# Interface changes in a minibinder against a STAS domain-containing protein

The target was a STAS domain-containing protein from the TACK group.

Target sequence: MSERRKVLIDVFPTGICGCGQRQSENIELFNLMREVKRDFEGKVELNIMDYGTHIDEALLRLNQILEASGKGRLIELGLGAQLFRSLIPLIAINGKIAFTTSVPSKEALYAKIREALMT

Starting binder sequence: GPPLDDPNPELAVMRWDLRNMEALYDLFREAGRRAGQDPARYRRFMREFRRDIERLRRRIRRQ

Co-folded model of the target and the binder:
Amino acid sequence: MSERRKVLIDVFPTGICGCGQRQSENIELFNLMREVKRDFEGKVELNIMDYGTHIDEALLRLNQILEASGKGRLIELGLGAQLFRSLIPLIAINGKIAFTTSVPSKEALYAKIREALMT
Amino acid sequence: GPPLDDPNPELAVMRWDLRNMEALYDLFREAGRRAGQDPARYRRFMREFRRDIERLRRRIRRQ
């Protein structure tokens, strides 16, 4: 019997200043995450970062993902608003960067999730 | 946690956004001073961030 293994999805929502349009991106992002949770019930584990309560854990996790993706660490790169804006919103699948900078389409996200589930 | 199951998801997301913007504002205030960036550009960025936070606060109050 094979064991089922959940695909881990780390989500780093936007929260960086901009015009009012950036605030609506999290509505779109969370709608998409709600659909993922529903459509992949039991197959994925969503880890959505909460900068307001667990900023240190979010930064630690982001550094781990950047290292696994060959990008270095935030501390080593220097933390700046410009660098952080180029990364979030960020979605990682099984600890590796899948999407950065903007909310992906449902089609693109689902394709990557399905690919991860086949391994 | 994230507002995935809230009966009023738009308000819940706005409140969640506000908490996270405030945390990121504090992070960038502390870190940005050490980055060696153009001070005027840094101050402008931080002013705009504060204004966005206040705009979101006003939107939440109007709910």
């Amino acid at each position: 019997m094979s064991e089922r293994r959940k695909v881990l999805i780390d989500v780093f929502p936007t929260g960086i200043c901009g015009c009012g349009q950036r605030q609506s991106e999290n509505i779109e992002l969370f709608n998409l995450m709600r659909e993922v949770k529903r459509d992949f019930e039991g197959k994925v584990e969503l880890n959505i970062m909460d900068y307001g309560t667990h900023i240190d854990e979010a930064l630690l996790r982001l550094n781990q993902i950047l290292e696994a993706s060959g990008k270095g660490r935030l501390i080593e790169l220097g933390l700046g608003a410009q660098l952080f804006r180029s990364l979030i919103p960020l979605i990682a699948i099984n600890g590796k960067i899948a999407f950065t900078t903007s909310v992906p389409s449902k089609e693109a996200l689902y394709a990557k999730i399905r690919e991860a589930l086949m391994t | 946690g994230p507002p995935l199951d809230d009966p009023n998801p738009e308000l819940a997301v706005m409140r969640w956004d506000l908490r996270n913007m405030e945390a990121l504002y504090d992070l960038f205030r502390e870190a940005g001073r050490r980055a060696g960036q153009d001070p005027a550009r840094y101050r402008r960025f931080m002013r705009e961030f504060r204004r966005d936070i206040e705009r979101l606060r006003r939107r939440i109050r109007r709910q």

All structures and binding outcomes described here were predicted by computer rather than measured.

## The first helix and the N-terminal loop

Gly1→Tyr and Leu27→Arg in the binder, compared with the starting design, produced tighter predicted binding. In the first helix, Leu27 had rested against target Ile55, Leu59 and Leu79. Arginine kept the first two contacts and added a salt bridge to target Asp56, plausibly because its long aliphatic stem and charged tip suited a hydrophobic patch with an acidic edge. Binder Tyr1 only grazed target Ile48. Neither change was tested alone, and both were carried forward.

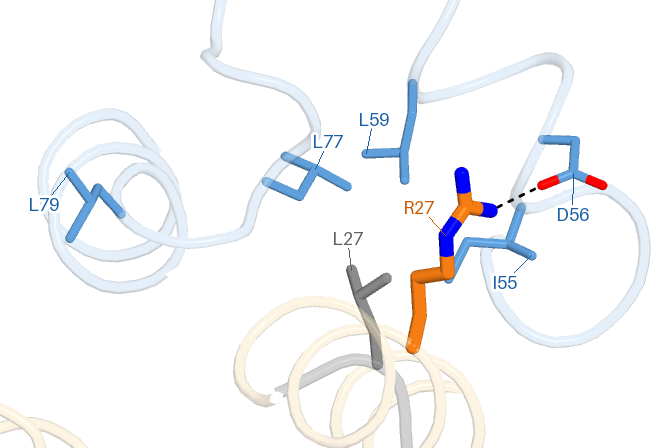
Leu27→Arg near target Ile55, Asp56 and Leu59, with the old side chain in gray, the new one in orange and target residues in blue. Each close-up shows one of several predicted models, with close polar atoms joined by dashes; some don't hold up in repeat predictions, and the text doesn't count them.

The mutant carrying Glu10→Leu and Val13→Met behaved in the model as a poorer binder than the best design so far. Both first-helix positions kept their partners, target Ile27 for position 10 and target Ile27 and Phe30 for position 13. The contacts did not explain the decline, and the pair was discarded.

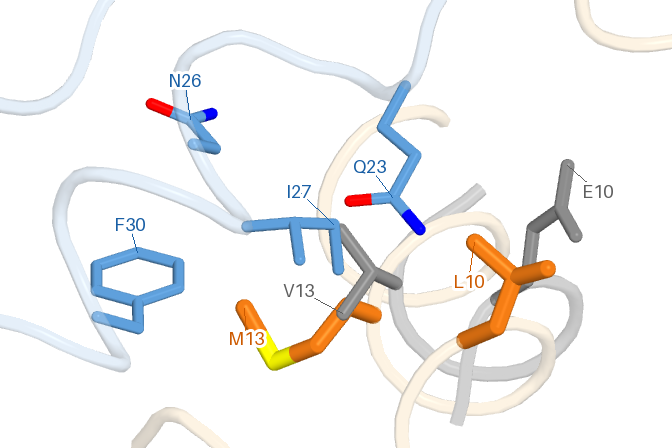
Val13→Met and Glu10→Leu beside target Asn26, Ile27 and Phe30.

According to the model, Trp16→Asn with Leu24→His probably did not alter affinity. In the first helix, Asn16 gave up the tryptophan's contacts with target Pro13, Phe30 and Asp50. His24 stayed against target Ile55, lost Phe84 and hydrogen-bonded to the backbone of Tyr51. The binder shifted, and its Tyr1 took up the very partners that Trp16 had left, which may have offset the loss. Neither change was kept.

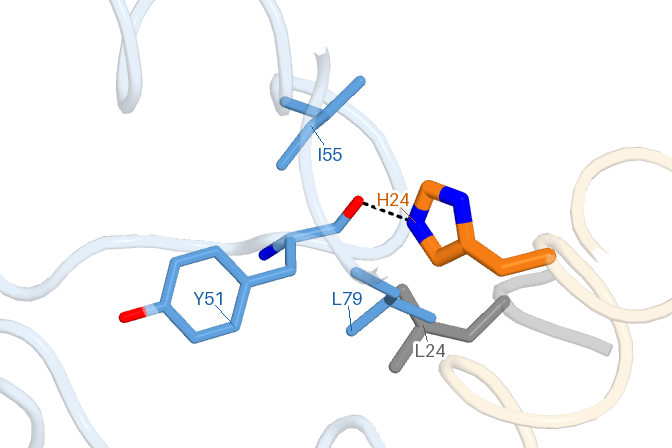
Leu24→His near target Tyr51, Ile55 and Leu79, with the old binder laid onto the new pose.

Glu10→Asn alone, compared with the best design so far, produced looser predicted binding and was dropped. The shorter side chain scarcely reached target Ile27, and binder Asp5 lost its salt bridge to target Arg34. Since leucine here had also been part of a poorer mutant, glutamate's combination of length and charge may have mattered.

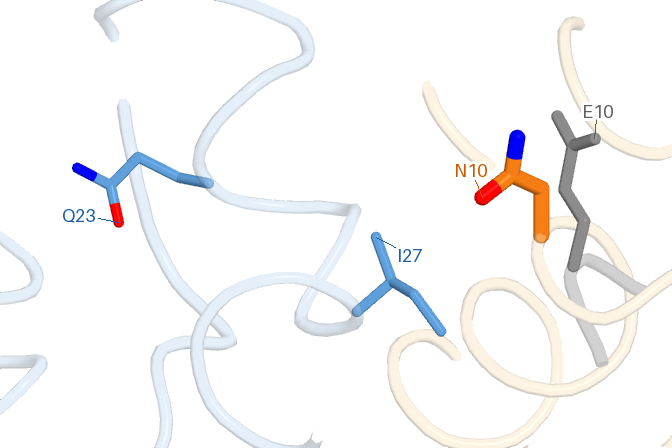
Glu10→Asn beside target Gln23 and Ile27.

## The central face of the first helix

The Arg19→His and Phe28→Trp mutant behaved as a compromised binder in the prediction and was set aside. His19 exchanged a salt bridge with target Asp50 for hydrogen bonds to Asp50 and Thr53. Trp28 retained target Ala81 and Phe84 and extended to Leu77 and Arg85, while neighbouring binder Arg27 lost contact with target Ile55. The added contacts may not have repaid the lost charge pair or the cost of fitting a larger ring.

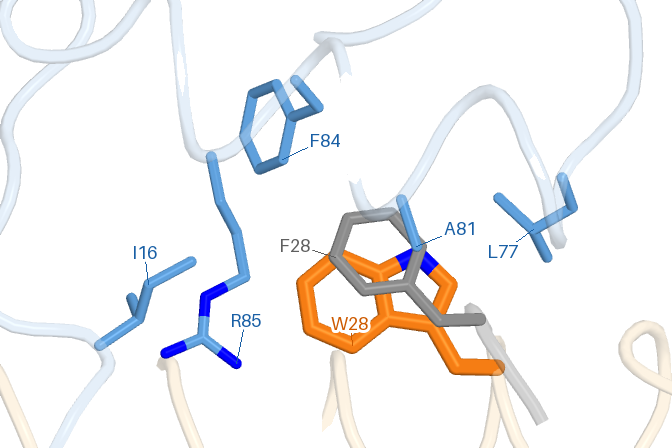
Phe28→Trp among target Leu77, Ala81, Phe84 and Arg85.

The model indicated that Leu24→Ala with Ala35→Met probably lowered affinity sharply, and both were rejected. Leu24 had lain among target Tyr51, Ile55 and Phe84, whereas alanine touched only Ile16. In the loop between the binder's helices, Met35 merely brushed target Glu76. An underfilled hydrophobic site at position 24 seemed the likelier cause.

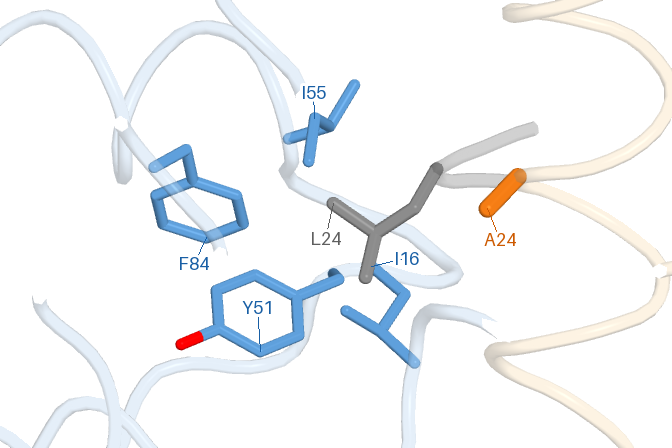
Leu24→Ala facing target Ile16, Tyr51, Ile55 and Phe84.

Asn20→Gln, set against the best design so far, produced tighter computed binding. Asparagine had lain against target Tyr51 and hydrogen-bonded to the backbone of Tyr51 and Gly52. Glutamine preserved these interactions and added a hydrogen bond to target Asp50, suggesting that an extra methylene placed the amide better along this loop. The change was carried forward, even though binder Asp5 again lost its salt bridge.

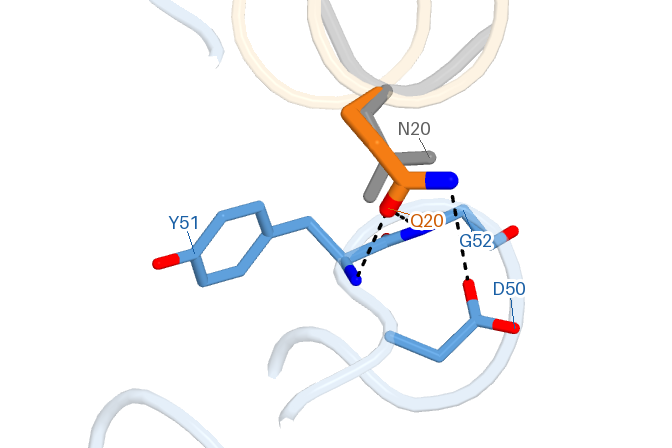
Asn20→Gln beside target Asp50, Tyr51 and Gly52.

The mutant combining Asp5→Glu and Leu24→Ala was modelled as a severely compromised binder and was not retained. Glu5, in the N-terminal loop, gained a salt bridge to target Lys37. Ala24, however, again forfeited target Tyr51, Ile55 and Phe84, and binder Phe28 lost target Ile16 and Phe84. Two large declines with different accompanying changes strengthened the inference that alanine was too small here.

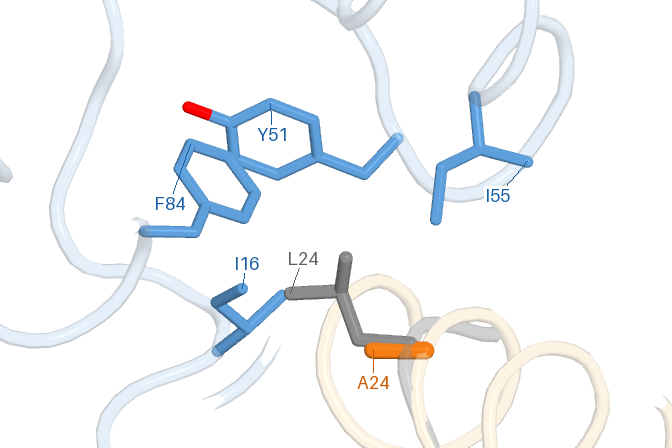
Leu24→Ala with target Ile16, Tyr51, Ile55 and Phe84 around it.

By the model's estimate, Val13→Ile with Gln37→Glu probably raised affinity, and both were carried forward. Isoleucine met the same target residues as valine, Asn26, Ile27 and Phe30, perhaps filling the space more fully. In the connecting loop, Glu37 left target Gly78 and Leu79 and only skimmed Gln82. Binder Trp16 also gained contact with target Asp50. The benefit could not be assigned to either change alone.

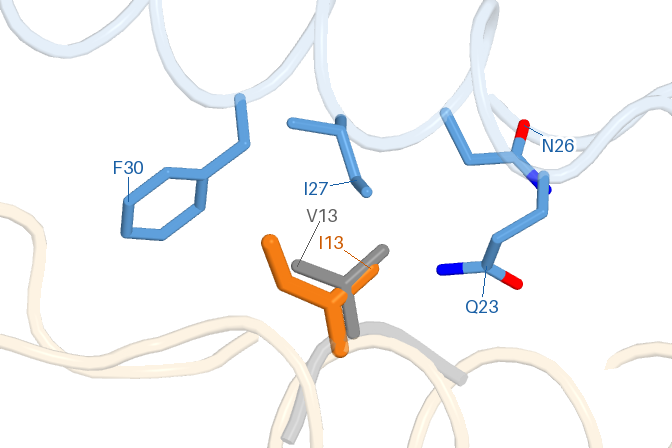
Val13→Ile against target Asn26, Ile27 and Phe30.

Gln20→Leu and Arg27→His produced far looser predicted binding than the best design so far and were discarded. Leu20 still touched target Tyr51 but could not hydrogen-bond to it or to Asp50 and Gly52. His27 kept target Ile55 and Leu59 but lost the salt bridge to Asp56. Both positions thus retained nonpolar contact while losing polar partners, a likely reason for the decline.

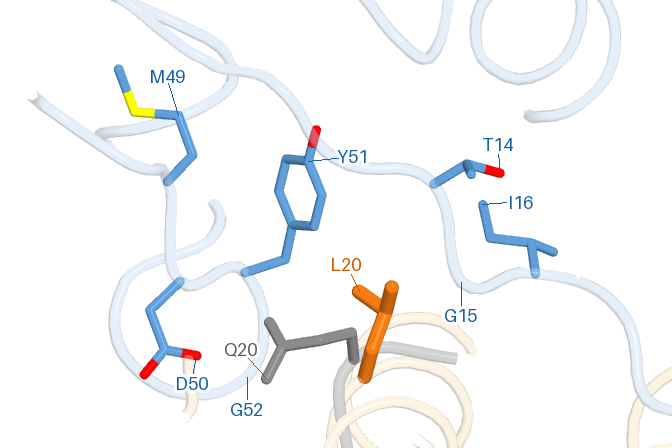
Gln20→Leu near target Gly15, Asp50, Tyr51 and Gly52.

## The binder's loops and hydrophobic contacts

The Leu4→Gln and Arg41→Asn mutant behaved as an improved binder in the prediction, and both changes were kept. In the N-terminal loop, Leu4 had touched target Phe30, Met33, Arg34 and Lys37, of which glutamine retained only Arg34. Binder Tyr1 and Pro2 now also engaged that arginine, and binder Trp16 regained target Phe30. Position 41, in the second helix, remained at the fringe of target Gln82. A resettled N-terminal loop may have helped, although the contacts gave no clear explanation.

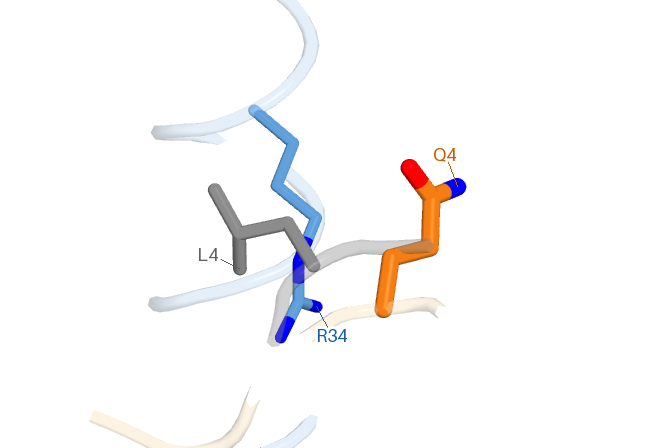
Leu4→Gln beside target Arg34, with the old binder laid onto the new pose.

In the model, Phe28→Asn with Phe49→Thr probably reduced affinity greatly, and the pair was dropped. Phe28 had covered target Gly80, Ala81 and Phe84, while Phe49 in the second helix had met target Ile16. Asn28 made only glancing contacts, Thr49 made no persistent ones, and the binder shifted. Small polar side chains presumably could not replace the nonpolar surface of the rings.

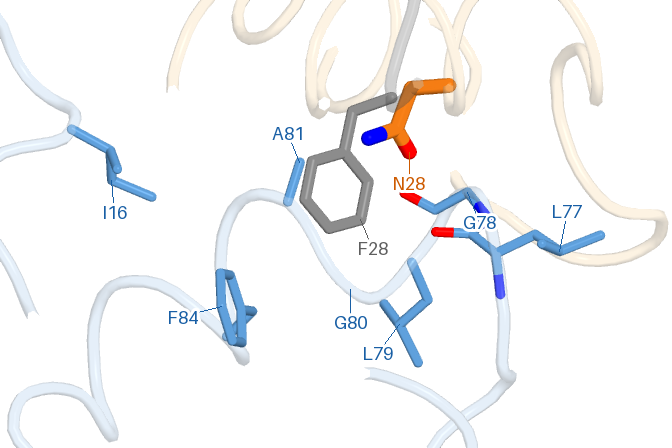
Phe28→Asn near target Leu77, Gly80, Ala81 and Phe84.

Leu24→Phe and Arg34→Gln in the binder produced much looser computed binding than the best design so far, and neither was kept. Phe24 still reached target Tyr51, Ile55 and Phe84, but both it and binder Met21 moved from target Gly15 to Ile16. In the connecting loop, binder Arg34 had touched target Gly78 and hydrogen-bonded to the backbone of Leu79, whereas glutamine lay against Glu76. Crowding by the ring, loss of the hydrogen bond, or both could have been responsible.

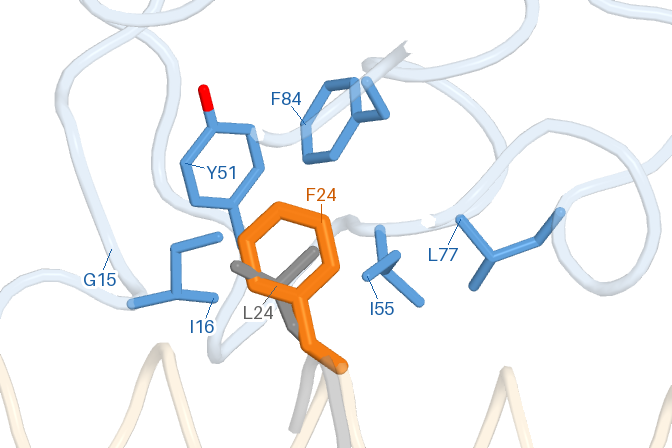
Leu24→Phe among target Gly15, Ile16, Tyr51, Ile55 and Phe84.

## The target's glycine-rich loop and its surroundings

The Asp52→Phe mutant was predicted to be a badly compromised binder and was rejected. This second-helix aspartate had made only faint contact with target Cys17, Gly18 and Gly20. Phenylalanine leaned on target Arg22 instead, while binder Arg55 lost target Gly20 and binder Asp17 lost its hydrogen bond to target Ser24. A bulky, uncharged ring apparently disturbed the fit along this loop, even at a position with little direct contact.

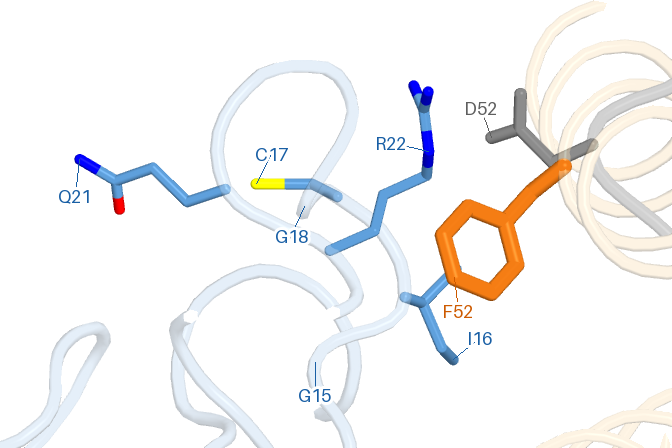
Asp52→Phe beside target Cys17, Gly18 and Arg22.

The calculation suggested that Asp17→Tyr with Leu56→Thr probably lowered affinity by a wide margin, and both were discarded. In the first helix, Asp17 had hydrogen-bonded to target Ser24 and Asn26, whereas tyrosine lay against Pro13, Thr14 and Asn26 without those bonds. In the second helix, Thr56 lost the leucine's contacts with target Cys19 and Gly20. Either loss could have contributed.

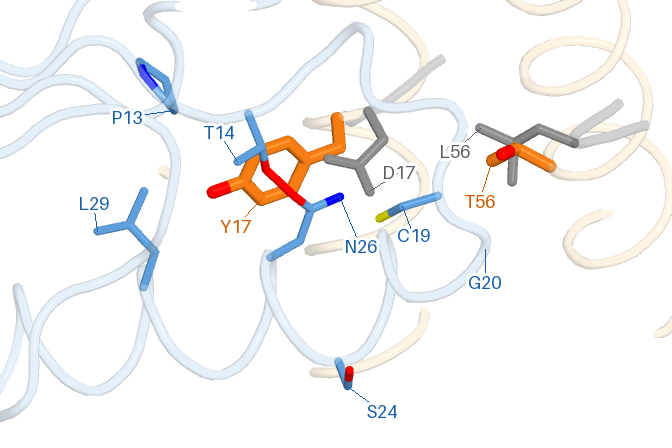
Asp17→Tyr and Leu56→Thr near target Pro13, Cys19, Gly20, Ser24 and Asn26.

Tyr1→Glu and Gln20→Leu, compared with the best design so far, produced far looser predicted binding and were not adopted. Tyr1 had rested on target Phe30, Arg34 and Ile48, and Gln20 had hydrogen-bonded to target Asp50, Tyr51 and Gly52. The mutant could not be placed reliably on the target, so its contacts were unknown. The outcome nevertheless agreed with that of the earlier mutant containing Leu20.

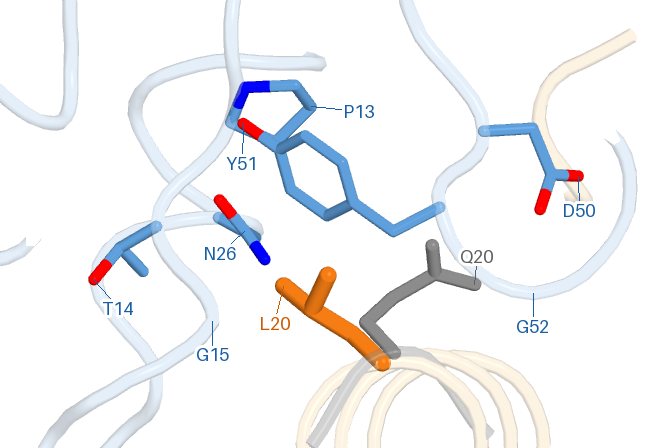
Gln20→Leu near target Asp50, Tyr51 and Gly52, with the mutant laid onto the earlier design's pose.

The Met21→Ile mutant behaved in the model as a greatly weakened binder and was set aside. Methionine had extended from the first helix to target Gly15, whereas isoleucine only grazed Ile16. The binder shifted, its Asp17 losing target Ser24 and its Phe45 losing target Ile16. A flexible, unbranched chain probably fitted against the glycine backbone in a way that a β-branched one could not.

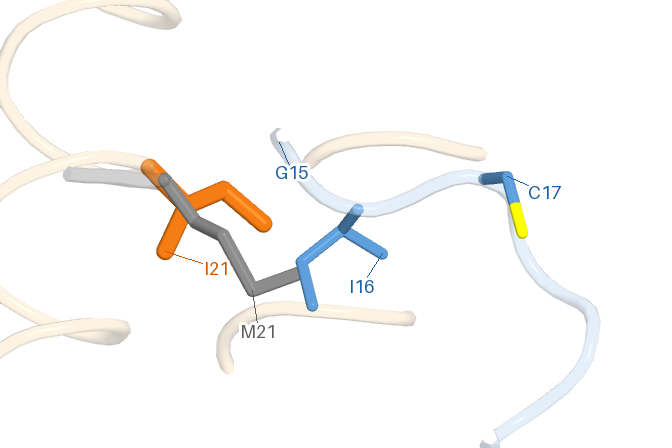
Met21→Ile beside target Gly15, Ile16 and Cys17.

According to the model, Asp17→Asn with Arg34→Glu in the binder probably lowered affinity steeply, and neither was retained. Asn17 kept the hydrogen bond to target Asn26 but exchanged Ser24 for Gln23. Glu34 stayed near target Gly78 without bonding to the backbone of Leu79, and binder Arg59 lost its hydrogen bonds to the backbone of target Cys19 and Arg22. Both changes altered charge and hydrogen bonding, so their effects could not be separated.

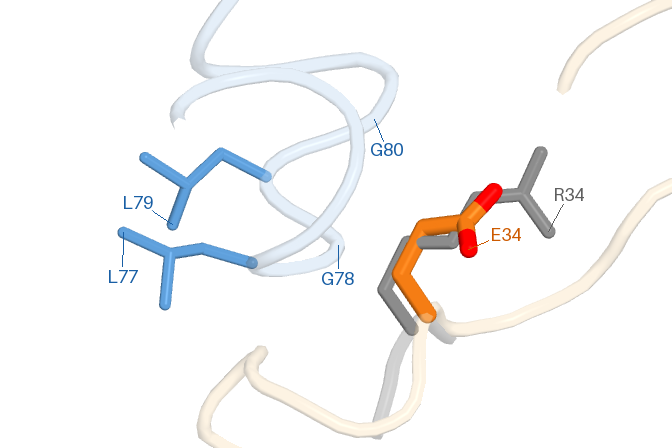
Binder Arg34→Glu beside target Leu77, Gly78, Leu79 and Gly80.

## The interface as a whole

The best design overall carried Gly1→Tyr, Leu4→Gln, Val13→Ile, Asn20→Gln, Leu27→Arg, Gln37→Glu and Arg41→Asn. It was predicted to bind far better than the starting design, and its interface was modelled with confidence.

Final binder sequence: YPPQDDPNPELAIMRWDLRQMEALYDRFREAGRRAGEDPANYRRFMREFRRDIERLRRRIRRQ

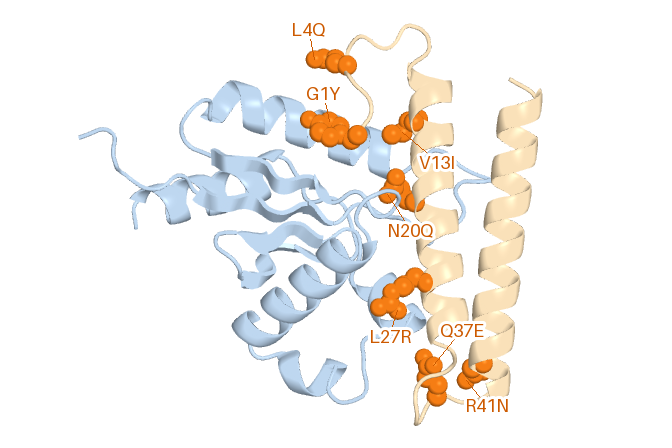
The whole final complex, with the target in pale blue, the binder in pale orange and side chains that differ from the start as orange spheres.

The predictions favored an interface built mainly on the binder's first helix. Its nonpolar face placed Ile13 against target Ile27 and Phe30, flexible Met21 against target Gly15, medium-sized Leu24 among target Tyr51, Ile55 and Phe84, and aromatic Phe28 over target Ala81 and Phe84. Its polar side chains had specific partners: Asp17 with target Ser24 and Asn26, Gln20 with the target loop from Asp50 to Gly52, and Arg27 with target Asp56. Of these preferences, those for Gln20 and Met21 rested on single changes, while the rest were inferred from pairs.

Around this helix, the favored design set Tyr1 and Trp16 against target Phe30 and bonded binder Arg34 to the backbone of target Leu79. Its second helix placed Phe45 and Phe49 on target Ile16, and Arg55, Leu56 and Arg59 along the target loop from Cys19 to Arg22.

In the binder, the predictions disfavored asparagine at position 10, isoleucine at 21 and phenylalanine at 52. With the lesser certainty of paired changes, they also disfavored leucine at 20, alanine or phenylalanine at 24, small polar residues at 28 and 49, and replacement of Asp17 or Arg34. Histidine at 24 was tolerated in one shifted arrangement that also lacked Trp16. Overall, the predictions favored modest extensions that preserved existing contacts, and generally penalized trading hydrogen bonds or salt bridges for bulk.